Designing a minibinder for a DUF4194 protein

The target is a DUF4194 domain-containing protein from Clostridia.

Target sequence: MNIETYWSDYTSAEKDLFQKSCRRLLKSTFIVRDKDEENKKAYYFISKKPEPFSIYFGYIGFDILIDRDNGVIMLKNCADMGENGKIQSNRRALKKIESVVLCCLWTLYADRMRSGSLSQSMFISVADLSYELEKYGVKELIDNKKLLSNILGLFSRFNLLDLKGKIGDSECLIRLLPSLQFALDEEEFARFAAITQNRMAETNSDSDTNDTEEEDGADADE

Starting binder sequence: GEAERRALSRALYAQILRTLRQMRDAFQDLRRYRNVDSRLAAEAEQEIEELVQELHATVLRWVAVG

This is the structural model for those sequences.
């Protein structure tokens, strides 16, 4: 079945939801069912009938991964494109410091999952994160709240975590999301981040989130 | 030299990715066996602990390369 057949079968509301869901994947790489109501709506719409999304994204060299156990949908490069078919000109690798923070966040996520409360214990404090970062010898993050805040803001934009409060507040909590399990595929995450920031920023979420300083230099990858 | 440093950095990063994939697999095992088979669940928990230690060591080496 081709995309036109699926499109003609959609109601107006479904057409709108299809377009919004595609924009969410292009902007954030990840849809996380349990993050909020907009993610939940998109998750169930895609997961009930993923074929139109797979066809659409296939035309531009992408595929989707649906992990139903964790409620995660990820936009990834098409597996059968090979090295020469990968979208090299739109990639940006994560900086080393950003990757270290991801490893720390994943370590903390792993610790919470081992405690047996998968949905309830996924909050950490900034102090928890700082303590873990010290184990890797990355002291510049401890002394540079601006840098850490920028890194956490980047990861929040890509639905790897959710910030409750502001960095620096004693009440600030970081909600760890199951998408962290997929985040350190450098090739996939770097590609989606670069494309989203440089070419499709206008499809930013309809939430009026104030992350307007997009990284226009992202196409100088790497 | 610089070429050797970059090669080591790439090898360490590849090892980090491999460890993270192994951790994800171990968590799937833990979820599968928790409340079903306490011995297999305990084995998965031990594997996760070992992989976290391996991850810490590998990332520390990776940072030290610069």
């Amino acid at each position: 079945m081709n995309i036109e057949t699926y499109w003609s079968d959609y109601t107006s509301a479904e057409k709108d939801l299809f377009q919004k869901s595609c924009r969410r994947l292009l902007k954030s790489t990840f849809i996380v069912r349990d993050k909020d109501e907009e993610n939940k709506k998109a998750y169930y719409f895609i997961s009930k009938k993923p074929e139109p999304f797979s066809i659409y994204f296939g035309y531009i060299g992408f595929d989707i991964l649906i992990d139903r156990d964790n409620g995660v949908i990820m936009l990834k490069n098409c597996a059968d494109m090979g090295e020469n078919g990968k979208i090299q000109s739109n990639r940006r690798a994560l900086k080393k410091i950003e990757s270290v923070v991801l490893c720390c966040l994943w370590t903390l996520y792993a610790d919470r999952m081992r405690s047996g409360s998968l949905s309830q214990s996924m909050f950490i404090s900034v102090a928890d994160l700082s303590y873990e970062l010290e184990k890797y010898g990355v002291k510049e993050l401890i002394d540079n709240k601006k840098l850490l805040s920028n890194i956490l803001g980047l990861f929040s934009r890509f639905n790897l975590l959710d910030l409750k409060g502001k960095i620096g507040d004693s009440e600030c909590l970081i909600r760890l999301l199951p998408s962290l399990q997929f985040a350190l595929d450098e090739e996939e995450f770097a590609r989606f981040a670069a494309i989203t920031q440089n070419r499709m920023a206008e499809t930013n979420s309809d939430s009026d989130t104030n992350d307007t300083e997009e990284e226009d230099g992202a196409d100088a990858d790497e | 030299g610089e070429a050797e440093r970059r090669a080591l950095s790439r090898a360490l990063y590849a090892q980090i990715l491999r460890t993270l994939r192994q951790m994800r697999d171990a968590f799937q095992d833990l979820r599968r066996y928790r409340n079903v088979d306490s011995r297999l669940a305990a084995e998965a928990e031990q594997e996760i602990e070992e992989l976290v230690q391996e991850l810490h060591a590998t990332v520390l080496r990776w940072v030290a390369v610069g």

All structures and binding changes here are computed predictions, not laboratory measurements.

1. Should we worry that glutamine in place of the binder's Arg31, with tyrosine in place of Trp62, might wreck binding? Binding is indeed predicted to worsen, so the starting design stays. Arg31 hydrogen-bonds to target Asn70 and the backbone of Asp69, whereas glutamine rests against target Met113. Tyrosine keeps tryptophan's contacts with target Lys96 and Val100, but the smaller ring loses Ser99. Either mutation could be responsible.

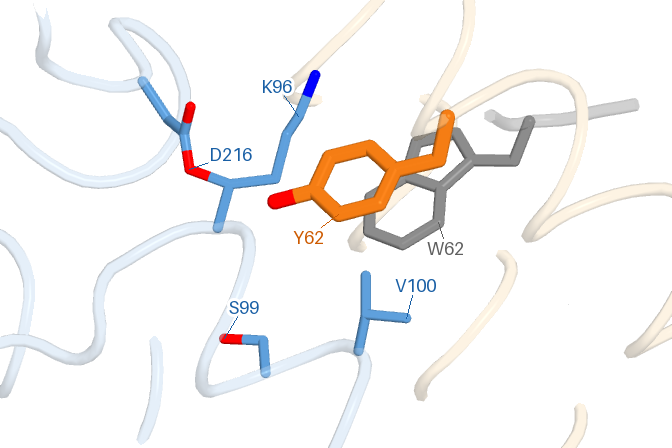
Tyrosine in place of Trp62 near target Lys96, Ser99 and Val100, with the old side chain gray, the new one orange and target residues blue. These views use one predicted model apiece and draw its polar contacts as dashes; the text counts only contacts that most of the models share.

2. Does glutamine in place of Arg31, with aspartate in place of Glu45, leave binding better or worse? Better, by prediction, and this becomes the best design so far. Gln31 only grazes target Asn70 and Met113. On the binder's second helix, however, Asp45 forms a salt bridge and a backbone hydrogen bond with target Arg114, which Glu45 hardly reaches. Binder Tyr13, Phe27 and Leu30 also gain contacts. Since both candidates share Gln31, the contrast suggests that Asp45 helps, Tyr62 hurts, or both.

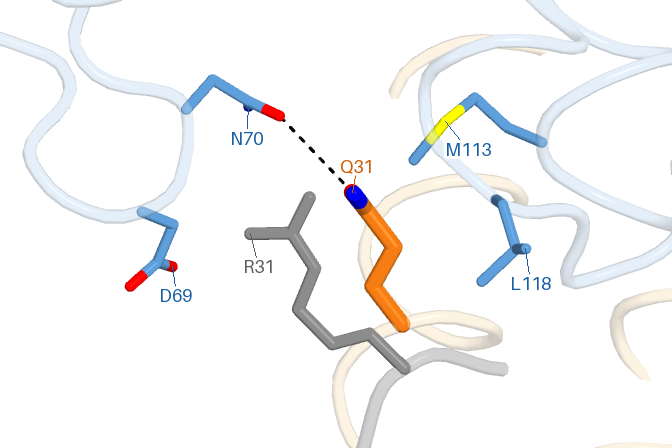
Glutamine in place of Arg31, with target Asp69, Asn70 and Met113.

3. Do serine in place of Ala14, methionine in place of Arg21 and tyrosine in place of Val52 improve the fit to the target? No, predicted binding is far worse, and the mutations are dropped. The model cannot place this binder reliably, so only the old contacts offer clues. Methionine cannot reproduce Arg21's salt bridge to target Glu186, and tyrosine may be too large where Val52 brushes target Thr107. Ala14 has only a faint contact with target Phe189.

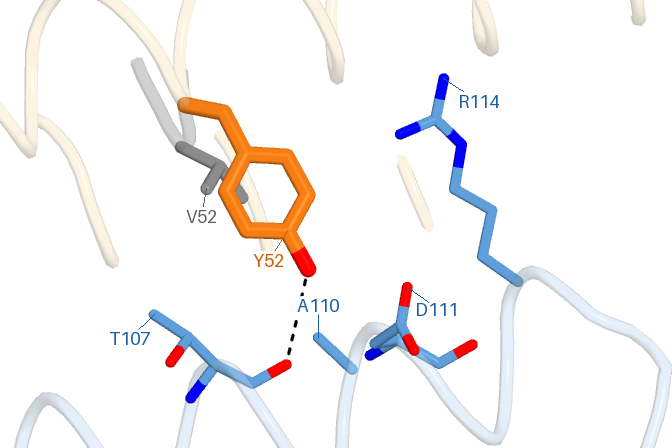
Tyrosine in place of Val52, with target Thr107, Ala110, Asp111 and Arg114.

4. With lysine in place of Arg6 and aspartate in place of Leu60, does the binder gain or lose affinity? It is predicted to lose affinity, and neither mutation is kept. Binder position 6 makes no lasting contact with either side chain. Leu60 lies against target Tyr136, while aspartate only skims Lys135, Tyr136 and Gly137. A short, charged group is a poor partner for an aromatic ring, making position 60 the likelier cause.

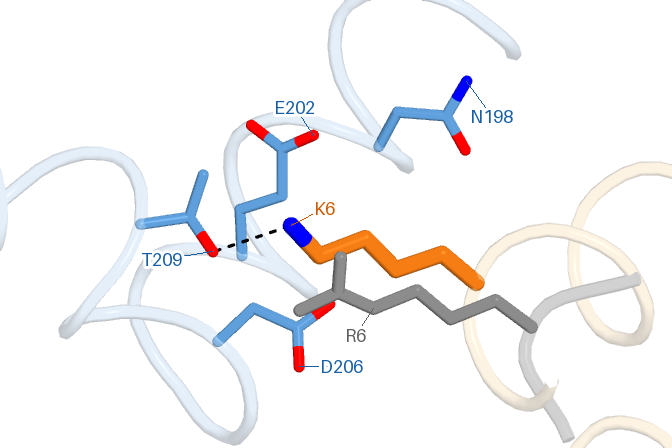
Lysine in place of Arg6, with target Asn198, Glu202, Asp206 and Thr209.

5. True or false: proline in place of Arg34, with isoleucine in place of Leu60, would outperform the best design so far? False, it is predicted to fall far short and is set aside. Isoleucine still meets target Tyr136. Proline, though, gives up Arg34's hydrogen bonds to the backbone of target Met113 and Arg114, and may distort the binder's first helix. It is the stronger suspect. A new salt bridge from binder Arg32 to target Asp69 does not compensate.

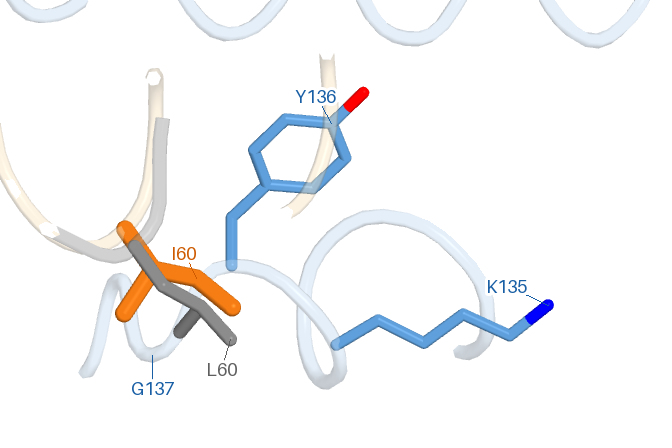
Isoleucine in place of Leu60, with target Lys135, Tyr136 and Gly137.

6. Is there reason to fear that proline in place of Leu20 will damage binding? Yes, predicted binding is far worse, so leucine stays. Proline still touches leucine's partners, target Trp106 and Leu184, and adds Asp185, while binder Tyr13 loses target Phe189. The trouble probably lies in the backbone: proline lacks the amide hydrogen needed in the middle of a helix.

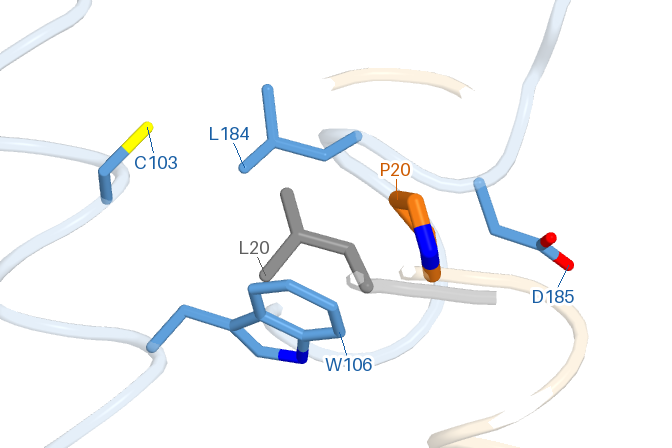
Proline in place of Leu20, with target Trp106, Leu184 and Asp185.

7. Is binding better or worse with histidine in place of Phe27? Far worse in the model, and phenylalanine is retained. Phe27 nestles among target Trp106, Tyr109, Met113 and Gln181, of which histidine keeps only Met113. Elsewhere, binder Arg21 gains a salt bridge to target Asp185, and Tyr13 loses target Phe189. The smaller, more polar ring seems unable to fill this largely hydrophobic site.

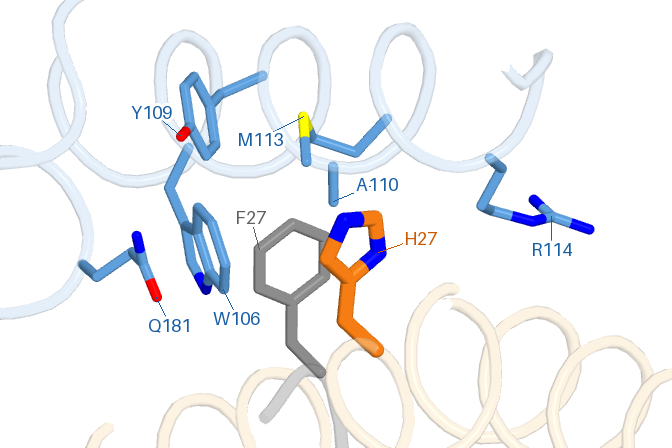
Histidine in place of Phe27, with target Trp106, Tyr109, Met113 and Gln181.

8. Does aspartate in place of Ser9 make the binder more complementary to the target? Yes, predicted binding improves, and this is now the best design so far. Ser9, early in the first helix, scarcely reaches target Lys96. Aspartate forms a salt bridge with that lysine, and the new charge pair is the likely source of the gain.

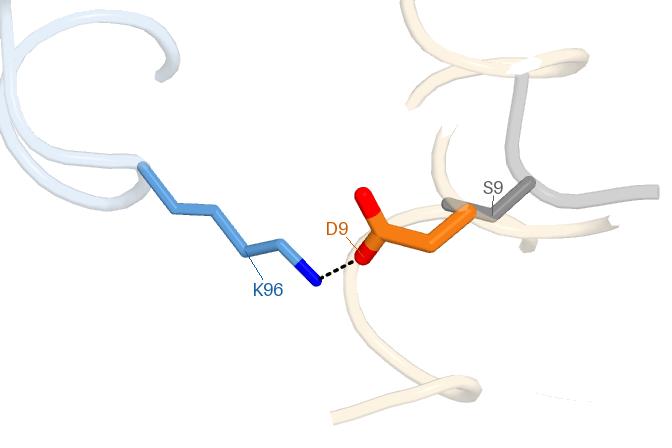
Aspartate in place of Ser9, with target Lys96.

9. Is affinity gained or lost with alanine in place of Arg10 and arginine in place of Gln31? Neither, according to the prediction, so the best design so far stands. Binder position 10 has no stable contact before or after. Arg31 hydrogen-bonds to target Asn70, as glutamine does in the best design so far, and restores the bond to the backbone of Asp69. That extra contact brings no evident benefit in this pairing.

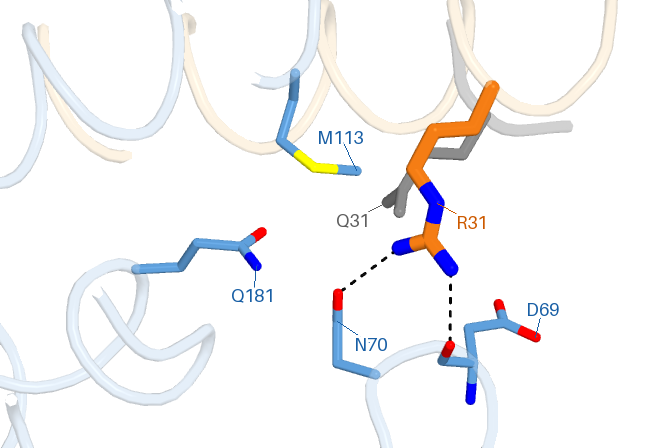
Arginine in place of Gln31, with target Asp69 and Asn70.

10. True or false: histidine in place of Arg6, alanine in place of Leu17 and arginine in place of Glu49 would beat the best design so far? False, the candidate is predicted to underperform and is discarded. His6 finds target Met200, and Ala17 trades target Leu184 for Phe189. Arg49 replaces a salt bridge to target Arg114 with two neighboring positive charges. Binder Asp45 also loses its backbone hydrogen bond to Arg114, and Phe27 loses target Ala110. Repulsion and the loss of leucine's bulk may both contribute.

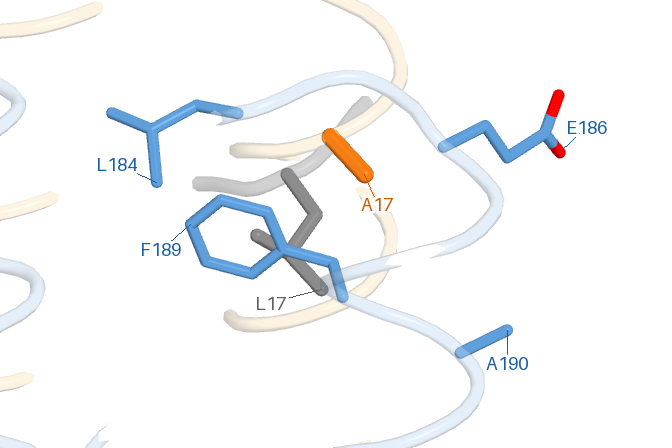
Alanine in place of Leu17, with target Leu184, Glu186 and Phe189.

11. Should we worry about alanine in place of Arg10, phenylalanine in place of Tyr13 and tyrosine in place of Leu20? No, they are expected to enhance binding, and all three enter the best design so far. Position 10 stays out of contact. Phe13 settles against target Arg92 and Leu184, where Tyr13 has no steady partner at this stage. Tyr20 keeps leucine's contacts with target Trp106 and Leu184, adds Cys103 and Gln181, and makes hydrogen bonds involving Trp106 and the backbone of Leu180. Binder Val59 gains target Cys103, while Phe27 loses Ala110. The two new rings plausibly explain the gain, though neither is tested alone.

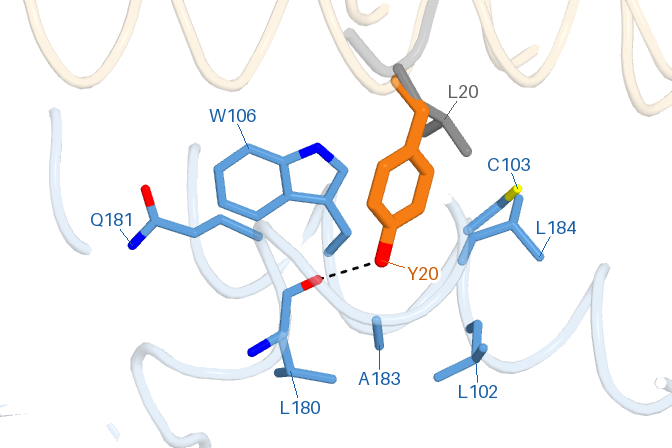
Tyrosine in place of Leu20, with target Cys103, Trp106, Leu180, Gln181 and Leu184.

12. Do arginine in place of Val52, tyrosine in place of Val59 and aspartate in place of Trp62 leave binding better or worse? Far worse, by prediction, and none is kept. No reliable bound arrangement emerges. In the best design so far, Val52 meets target Thr107, Val59 fits among Val100, Cys103 and Tyr136, and Trp62 covers Arg92, Lys96, Ser99 and Val100. Enlarging both valines while swapping a broad ring for a small acid probably spoils the fit of the second helix.

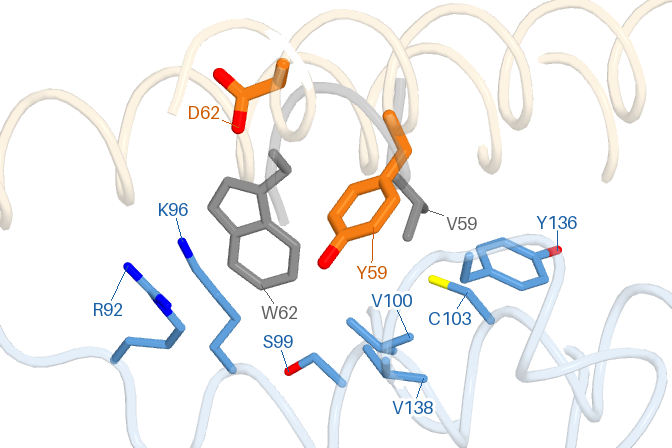
Tyrosine in place of Val59 and aspartate in place of Trp62, laid onto the earlier design's pose near target Lys96, Val100, Cys103 and Tyr136.

13. Does lysine in place of Gly66 improve complementarity? No, predicted binding is essentially unchanged, and glycine stays. This last residue of the binder only brushes target Lys96, and lysine finds no steady partner, although neighboring Val65 gains a backbone hydrogen bond to Lys96. The side chain at the tip seems to matter little.

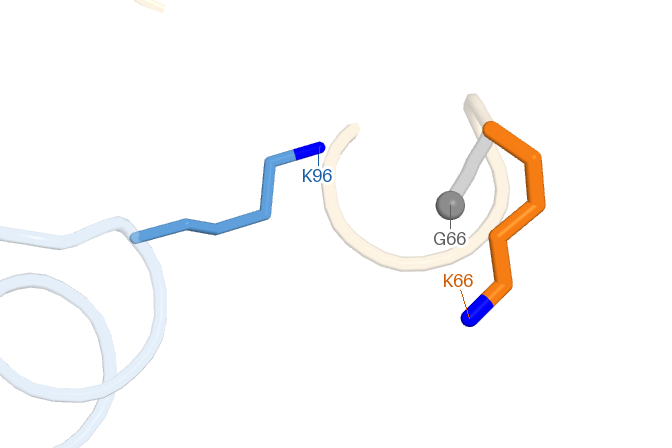
Lysine in place of Gly66, with target Lys96.

14. Does histidine in place of Leu60 gain or lose affinity? The model shows neither gain nor loss, so leucine is kept. Histidine lies against target Tyr136 just as leucine does, although binder Trp62 loses touch with target Arg92. Position 60 apparently tolerates a polar ring that preserves the Tyr136 contact.

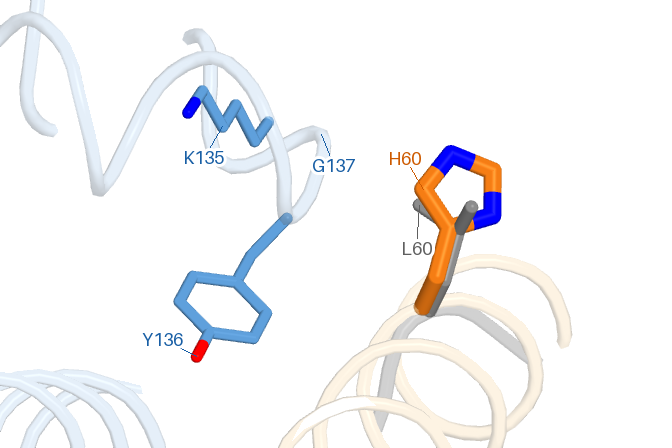
Histidine in place of Leu60, with target Lys135, Tyr136 and Gly137.

15. True or false: tyrosine in place of Arg21, with lysine in place of Ile48, would outdo the best design so far? False, it is predicted to bind less well and is not carried forward. Tyr21 reduces a salt bridge with target Asp185 to a hydrogen bond, and binder Arg24 loses its own bridge to Asp185. Lys48 puts a positive charge beside target Arg114, where isoleucine provides a nonpolar surface, and binder Asp45 loses its backbone hydrogen bond there. Binder Leu17, Phe27 and Asp45 gain some packing, but the poorer charge matching seems to outweigh it.

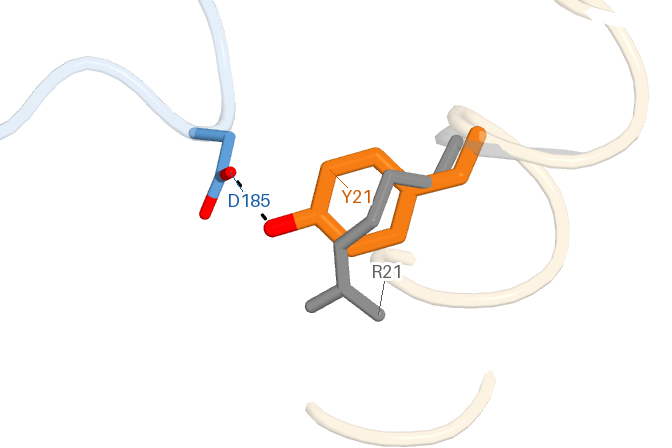
Tyrosine in place of Arg21, with target Asp185.

16. Should we fear for binding with histidine in place of Met23? Yes, it is predicted to become far worse, so methionine remains. Histidine keeps methionine's contact with target Trp106 and even adds a hydrogen bond to it. Yet the binder shifts: Asp9 and Phe13 lose target Arg92, and Tyr20 loses Cys103. A rigid ring may not fit where flexible methionine does.

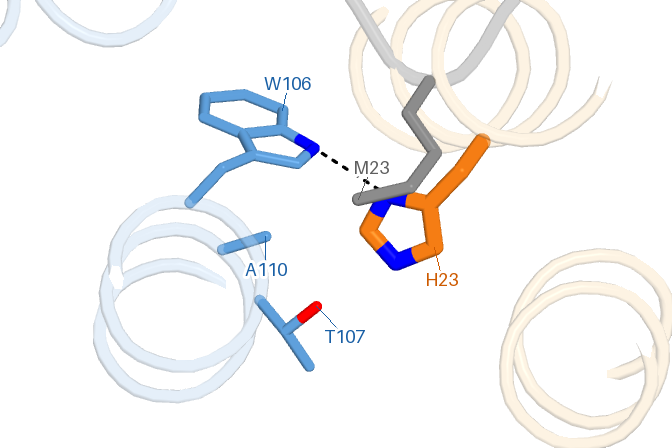
Histidine in place of Met23, with target Trp106, Thr107 and Ala110.

17. Is binding better or worse with tyrosine in place of Met23? Far worse in the prediction, and the mutation is dropped. Tyrosine touches target Ala110 as well as Trp106, and binder Tyr20 and Phe27 gain target Asp185 and Ala110, respectively. But Tyr20 loses target Cys103, Val52 loses Thr107, and Glu49 loses its salt bridge to Arg114. As with histidine, a ring here appears to disturb the surrounding contacts.

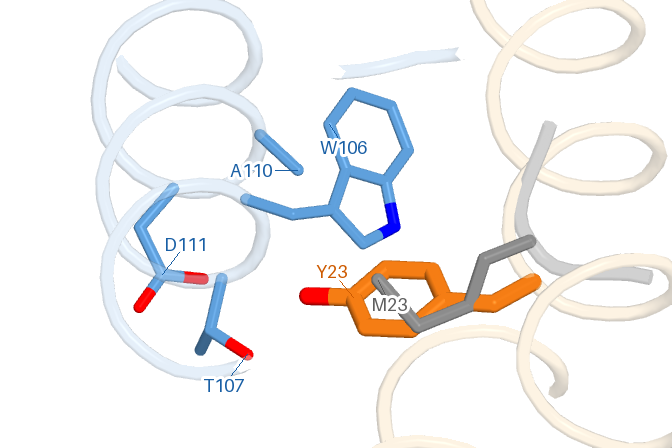
Tyrosine in place of Met23, with target Trp106, Thr107 and Ala110.

The best design overall is candidate 11, which carries Asp9, Ala10, Phe13, Tyr20, Gln31 and Asp45. It is predicted to bind far better than the starting design, with a confidently modelled interface.

Final binder sequence: GEAERRALDAALFAQILRTYRQMRDAFQDLQRYRNVDSRLAAEADQEIEELVQELHATVLRWVAVG

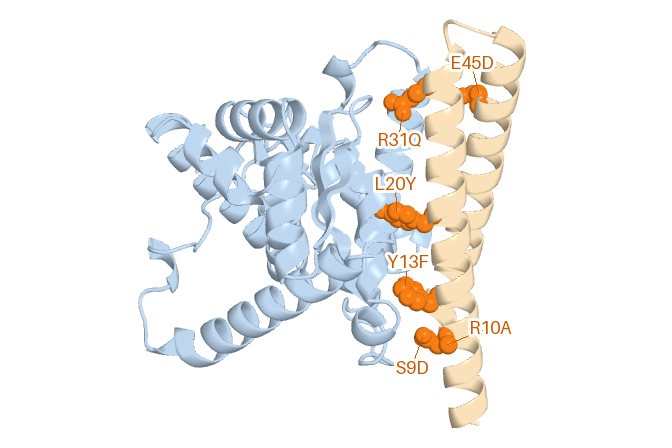
The final complex, with the target pale blue, the binder pale orange and side chains that differ from the start as orange spheres.

The predictions favor a hydrophobic center on the binder's first helix, built around target Trp106 and Leu184. Phe27 and flexible Met23 have the clearest support, since each resists replacement in single mutations. Tyr20, which combines bulk with hydrogen bonding, and Phe13 and Leu17 complete this surface. On the second helix, the modelled interface uses compact valines at 52 and 59, broad Trp62 near target Lys96 and Val100, and leucine or histidine at 60 against Tyr136, though the valines and tryptophan are only ever changed alongside other residues.

Around that center, the predictions favor opposite charges: binder Asp9 for target Lys96 and Arg92, Asp45 and Glu49 for target Arg114, and Arg21 and Arg24 for target Asp185. Binder Arg34 adds hydrogen bonds to the target backbone, while positions 10, 31 and 66 seem more forgiving. The predictions argue against proline within the first helix, rings at 23, histidine at 27 and, less directly, an acid at 60 or positive charges facing target Arg114.